Researcher: The target is the bacterial mRNA interferase YafQ: MVEKGPRYKILWTSQYKKDVKRAKKRNYDMEELYAVISKLANDAPLEDKYRDHALGGNWSGHRELHIKPDWLLVYRKQDDVLILELVRTGTHSDLFDK

The starting antibody Fv is: VH: EVQLVESGGGLVQPGRSLKLSCLASGSTISSYGNKWIRQAPGKGLEWVASIDSDDGDTYYADTVKGRFTISRDNARNTLYLQMTSLRSEDTALYYCAAQLYGDDNILKSFWGPGTVVTVSS VL: EIVLTQSPTTMAASPGEKVTLNCLASSSILIVTWYQQKSGASPKLWIYGASSLASGVPNRFSGSGSGTSYSLAISSMEAEDVATYYCLHSEFDEYSTFGAGTKLELK

Computed backbone of the complex, before any changes:
Amino acid sequence: MVEKGPRYKILWTSQYKKDVKRAKKRNYDMEELYAVISKLANDAPLEDKYRDHALGGNWSGHRELHIKPDWLLVYRKQDDVLILELVRTGTHSDLFDK
Amino acid sequence: EVQLVESGGGLVQPGRSLKLSCLASGSTISSYGNKWIRQAPGKGLEWVASIDSDDGDTYYADTVKGRFTISRDNARNTLYLQMTSLRSEDTALYYCAAQLYGDDNILKSFWGPGTVVTVSS
Amino acid sequence: EIVLTQSPTTMAASPGEKVTLNCLASSSILIVTWYQQKSGASPKLWIYGASSLASGVPNRFSGSGSGTSYSLAISSMEAEDVATYYCLHSEFDEYSTFGAGTKLELK
């Protein structure tokens, strides 16, 4: 099959940028985060370990997956405009205990 | 339209110091991610330093860390690169560059013409 | 640390030929930015987000790639495309790394 560039344009929120700085300070393996984002941007199948699922409520239209058991990525995929928006990353406490 | 103009380059001896300036016009320099990038004669581009538009954190290439300091003076709309302990391998054309995503999610990028730094005995 | 390896170092193409320039990352990254630099001029943003064309870039240019392998393609070479092309990896306004560049010449 033909290798192509990313199907989705990758954008991020200001809070995602702050979350990534925190993850780097915690010495998280950033390659693991980048690998799953690359799969999302190329519309590649996700392994079951990521436990990818839709969020509801105030997070309607967003999805969440697990890079590690306590390392989450919250994102939004807008198929009509081909945008992948990276919204949050970090622990459950980082994202939801505020 | 944003315009960037570098100044402060020149001929200096190894071990000496030099401060480069980058004057911005047409927009506030603090609204943009700002970078210094250099290009040695006949060579490729090398990133030198960055200052974050959001929090002002600074980042440096390993080749200059501890010797160079990037800073920004918002009142003068000017980006600086303070260079100390200069070495012959720091000889290059030094560019100031800025970039920002607009409201349309289109990346805008601006580069100055560069200022020449020559480090030679 | 991410290292970007561009290939070929130099390439020549005749008008109308398809051109592909490659950028290989030492580990998986998300996005690659491409700059065009003509002799004697400052670099210009050419492609960002791996595949988005910068303002004013002709539609004959395209960007592609994912993971470790990225490319810039020209569907039909024109004389004005003679330049050196650099790939860059940068996350936000933080650390950046340039490839060594590919010099594209007219055959």

Numbering is sequential along each chain, with HC and LC marking the binder's heavy and light chains. Unprefixed residues in contact descriptions are the target's. Where is the site?

Modeller: It spans a loop at K4 to P6, strand residues K9, L11, W12 and I83, and helical surfaces from S14 to K24 and E31 to S38. Acidic residues in CDR-H2 and CDR-L3 face K17, K21 and K24, while CDR-H3 lies against the strands. All structures and outcomes here are predictions, unsupported by any experiment.

Researcher: How does a mutant with HC Y59N, HC N105A, LC L30N and LC S51Y fare?

Modeller: It is computed to be strongly unfavorable, so the start remains the baseline. Originally, LC L30 in CDR-L1 rests against Y34, I37 and S38, and HC N105 in CDR-H3 meets L11 and makes a backbone hydrogen bond to K9. HC Y59 and LC S51 only graze the target. The mutant has no reliable pose, and no single mutation can be blamed.

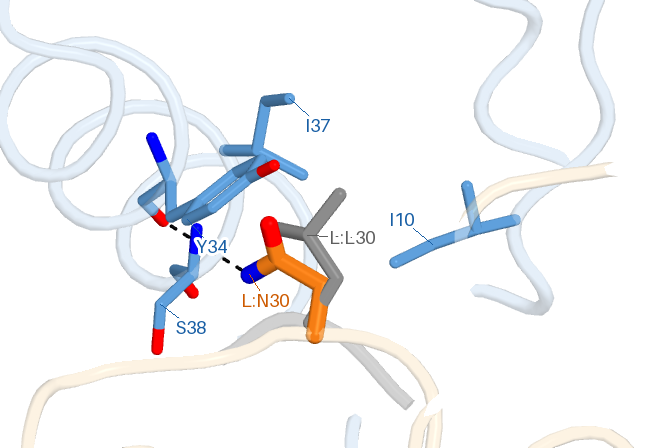
LC L30N is shown with the old side chain gray, the new one orange, and target I10, Y34, I37 and S38 blue. Dashes in these pictures mark polar contacts in a single prediction; some don't hold up in repeat predictions, and the text doesn't count them.

Researcher: What about LC Y48F, in the framework?

Modeller: That is computed to be neutral and is not kept. Tyrosine just brushes K9 and phenylalanine makes no stable contact, suggesting that the hydroxyl contributes little.

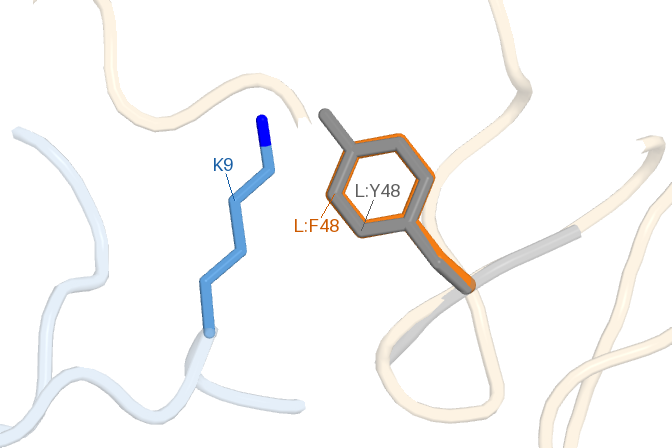
LC Y48F is shown with target K9.

Researcher: And LC G49Y, in CDR-L2?

Modeller: The mutation is computed to be unfavorable, so glycine stays. Glycine hardly reaches P6, whereas tyrosine lies against I10, L11 and W12. The added contacts do not explain the decline.

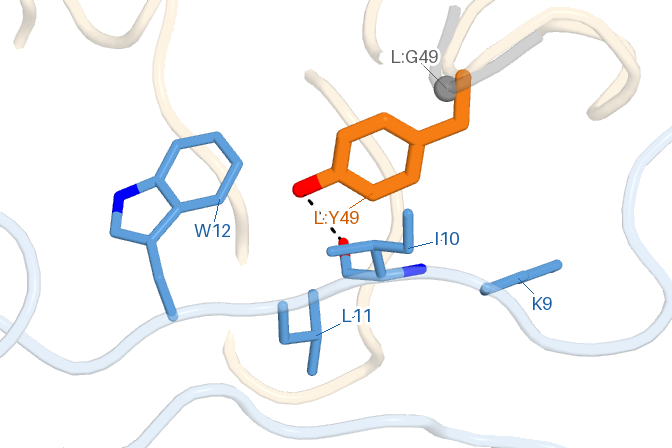
LC G49Y appears beside target K9, I10, L11 and W12.

Researcher: What does LC S51N do in the same loop?

Modeller: It is computed to be favorable and enters the baseline. Serine only skims P6, while asparagine sits against it and hydrogen bonds to its backbone. Proline has no backbone NH, so the longer amide side chain probably donates to its carbonyl.

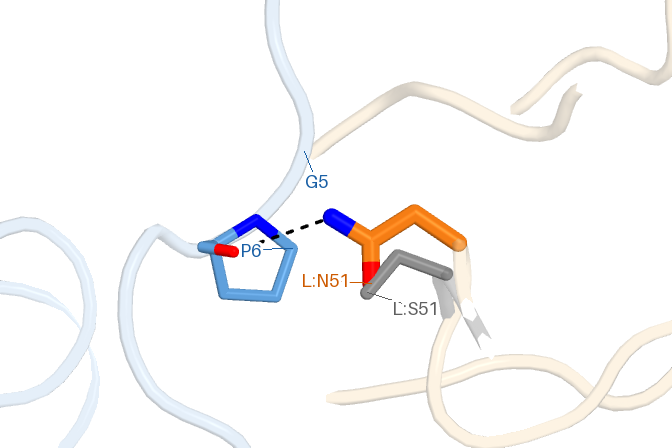
LC S51N is drawn with target G5 and P6.

Researcher: How about HC N105I with LC S28D?

Modeller: This pair is computed to be strongly unfavorable and is dropped. Isoleucine keeps the L11 contact but loses I83 and the backbone hydrogen bond to K9. Packing also disappears between HC Y101 and L11, and between LC N51 and P6. LC position 28, in CDR-L1, grazes Y34 either way. A branched side chain may sit poorly against the strands, though neither mutation is isolated.

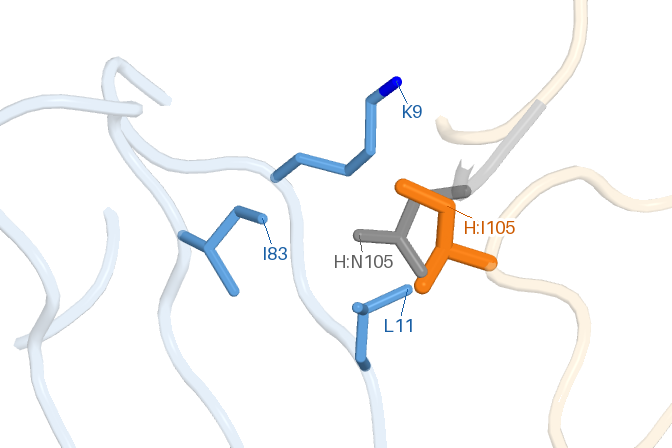
HC N105I is shown with target K9, L11 and I83.

Researcher: What happens with HC D52G and HC D54N, in CDR-H2?

Modeller: Together they are computed to be unfavorable, and the baseline stands. HC D52 forms salt bridges with K17 and K21, while HC D54 pairs with K17 and hydrogen bonds to S14. Neither replacement holds a contact. The pose shifts, LC E94 picks up K17, and LC N51 stops packing against P6. Losing negative charge beside the lysines is the likely cause.

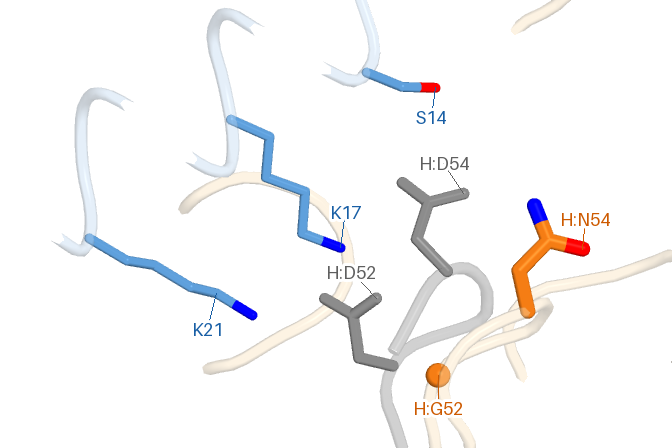
HC D52G and HC D54N appear with target S14, K17 and K21.

Researcher: And LC S52V with LC F92W?

Modeller: The mutant is computed to be unfavorable and is set aside. Valine loses serine's faint contact with K9. In CDR-L3, tryptophan covers W12, Y16, K17 and V20 just as phenylalanine does, and HC Y101 gains W12. The larger ring might fit less comfortably, but the contacts give no clear reason.

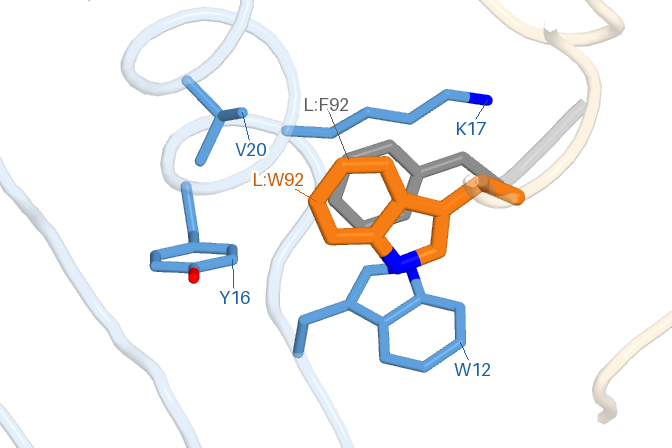
LC F92W is drawn with target W12, Y16, K17 and V20.

Researcher: What does HC D54N do alone?

Modeller: Alone, it is computed to be unfavorable, so aspartate stays. The S14 hydrogen bond and K17 salt bridge vanish, leaving a glancing contact with K18, and HC D57 loses its bridge to K21. Since asparagine is similar in size but neutral, the charge appears to matter.

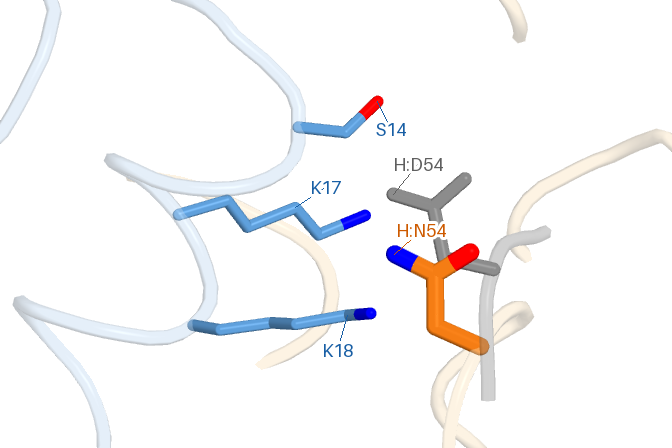
HC D54N is shown with target S14, K17 and K18.

Researcher: How does HC S53D with LC F92W compare?

Modeller: That combination is computed to be unfavorable, and neither is kept. The new CDR-H2 aspartate turns a marginal K17 contact into a salt bridge, but HC D54 loses its own, and HC D57 switches from K21 to K25. LC W92 retains phenylalanine's partners, while HC Y101 trades L11 for W12. Neighboring acids may compete for K17, although the tryptophan could also be responsible.

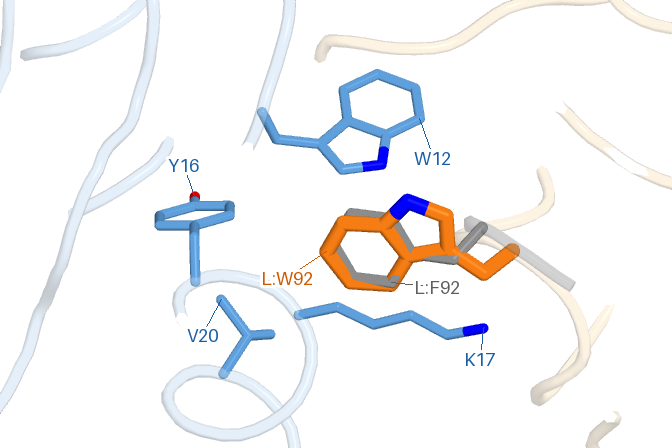
LC F92W appears beside target W12, Y16, K17 and V20.

Researcher: What about HC D54A, HC D55K, HC Y101W and LC D93Y?

Modeller: These are computed to be strongly unfavorable, leaving the baseline unchanged. In the baseline, HC D54 and LC D93 pair with K17, HC D55 pairs with K21, and HC Y101 rests on L11. The mutant cannot be placed with confidence. Removing acids and adding a lysine opposite lysines plausibly hurts, while the tryptophan's effect is unknown.

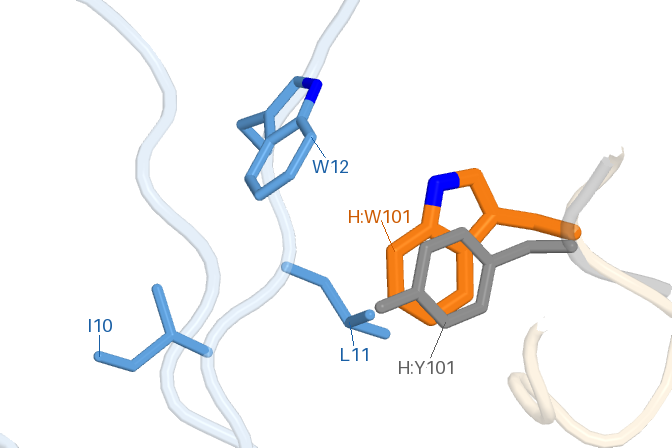
HC Y101W is overlaid on the baseline pose with target I10, L11 and W12.

Researcher: And HC D52P, HC D55N, HC N105D and LC F92I?

Modeller: This set is computed to be strongly unfavorable and is discarded. It replaces acids that bridge to K17 and K21, the asparagine against the strands, and the ring covering W12, Y16, K17 and V20. No dependable pose emerges, and the individual effects cannot be separated.

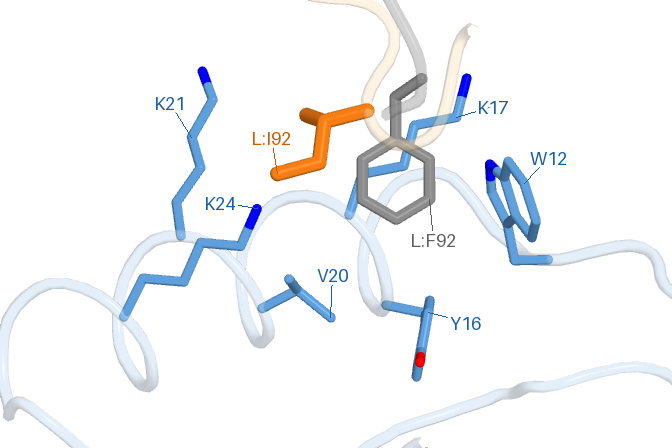
LC F92I is drawn with target W12, Y16, K17, V20, K21 and K24.

Researcher: What comes of HC N105D, HC K108N, LC I31G and LC N51S?

Modeller: The result is computed to be unfavorable, so the baseline holds. HC D105 only brushes K9, giving up the backbone hydrogen bond, L11 and I83. LC G31 loses a faint I10 contact, and HC position 108 has no stable partner either way. LC S51 touches G5 but lacks the P6 hydrogen bond, and that reversal of the earlier gain probably contributes.

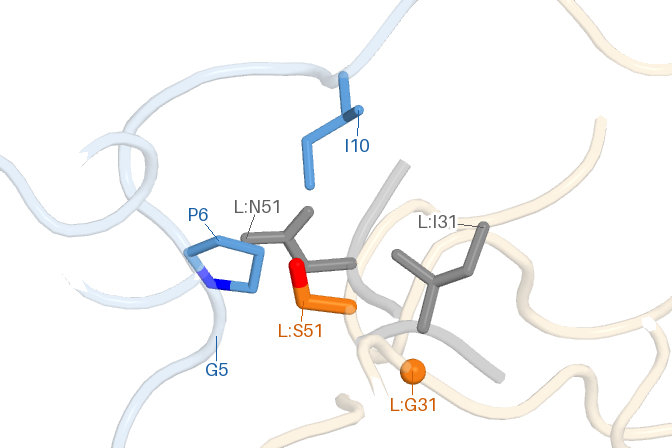
LC N51S and LC I31G are shown with target G5, P6 and I10.

Researcher: How does LC Y48M fare?

Modeller: Methionine is computed to be unfavorable and is not adopted. It loses tyrosine's light touch on K9. Elsewhere, HC Y101 moves from L11 to W12, HC N105 exchanges its K9 hydrogen bond for one to the W12 backbone, and LC N51 loses its P6 packing. The cost therefore seems indirect.

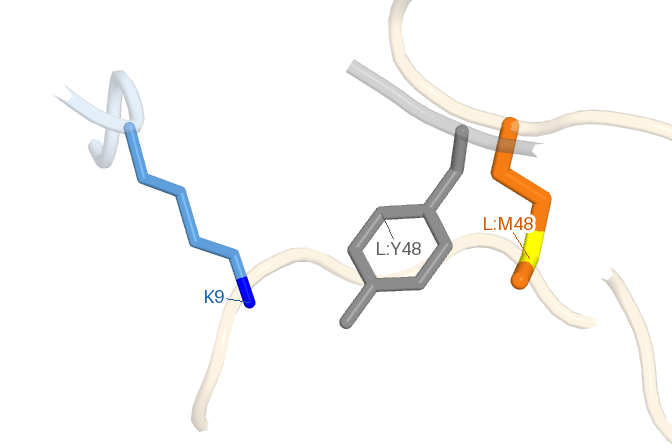
LC Y48M appears with target K9.

Researcher: What about HC N105G with LC A50T?

Modeller: The pair is computed to be favorable, and both join the baseline. Glycine only skims K9, L11 and I83, without the earlier backbone hydrogen bond, and threonine in CDR-L2 sits against P6 as alanine does. Meanwhile, HC Y101 gains W12 and LC Y48 settles against K9. Glycine may let CDR-H3 seat differently, or threonine may fill space beside P6, so neither gets sole credit.

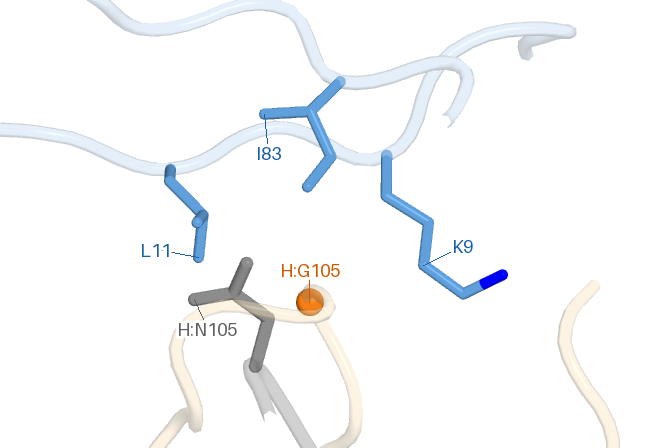
HC N105G is drawn with target K9, L11 and I83.

Researcher: And HC D52M with HC Y59R?

Modeller: They are computed to be strongly unfavorable and are left out. In the baseline's CDR-H2, HC D52 bridges to K17 and HC Y59 hydrogen bonds to K21. The mutant yields no trustworthy pose, plausibly because it removes an acid and adds positive charge beside those lysines.

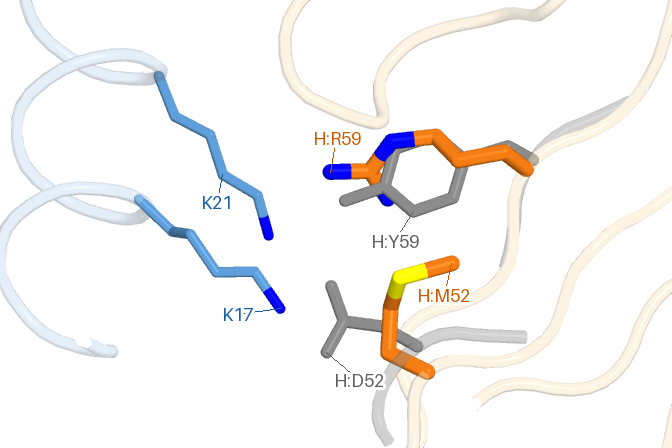
HC D52M and HC Y59R are overlaid on the baseline pose with target K17 and K21.

Researcher: What happens with HC G56D, LC I31G, LC Y48H and LC S52N?

Modeller: This mutant is computed to be favorable and becomes the baseline. LC H48 gives up tyrosine's packing against K9, but LC N52 now rests on that lysine, which serine only grazes, and HC I106 joins it. HC position 56 and LC position 31 lack stable contacts before and after. Repacking around K9 may explain the gain, though no mutation is isolated.

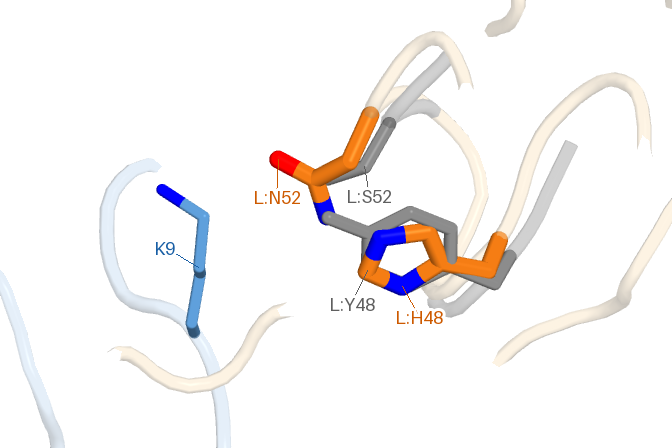
LC S52N and LC Y48H are shown with target K9.

Researcher: Which design is best overall?

Modeller: That latest baseline, which is computed to be far more favorable than the start and has a confidently predicted interface. It carries HC G56D and N105G, plus LC I31G, Y48H, A50T, S51N and S52N: VH: EVQLVESGGGLVQPGRSLKLSCLASGSTISSYGNKWIRQAPGKGLEWVASIDSDDDDTYYADTVKGRFTISRDNARNTLYLQMTSLRSEDTALYYCAAQLYGDDGILKSFWGPGTVVTVSS VL: EIVLTQSPTTMAASPGEKVTLNCLASSSILGVTWYQQKSGASPKLWIHGTNNLASGVPNRFSGSGSGTSYSLAISSMEAEDVATYYCLHSEFDEYSTFGAGTKLELK

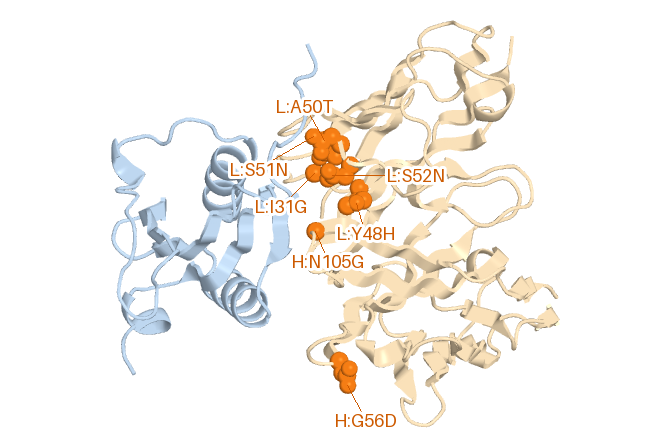
The final complex shows the target in pale blue and the binder in pale orange, with side chains that differ from the start as orange spheres.

Researcher: What does this target want from a binder?

Modeller: The predictions favor acids facing its helical lysines: HC D52 and HC D54 at K17, HC D55 and HC D57 at K21, and LC E91 at K24. HC Y59 adds a hydrogen bond to K21. Aromatic and aliphatic side chains cover the nonpolar patches, with LC F92 on W12, Y16 and V20, HC Y101 on L11 and W12, and LC L30 on Y34 and I37.

Near P6 and K9, they favor modest polar side chains at LC positions 50 to 52, alongside glycine at HC position 105, though only LC N51 shows its benefit alone. They disfavor neutralizing HC D54, or placing tyrosine at LC position 49 or methionine at LC position 48. Positive charge in CDR-H2 and replacements for LC F92 also look best avoided, although that evidence comes only from combined mutations.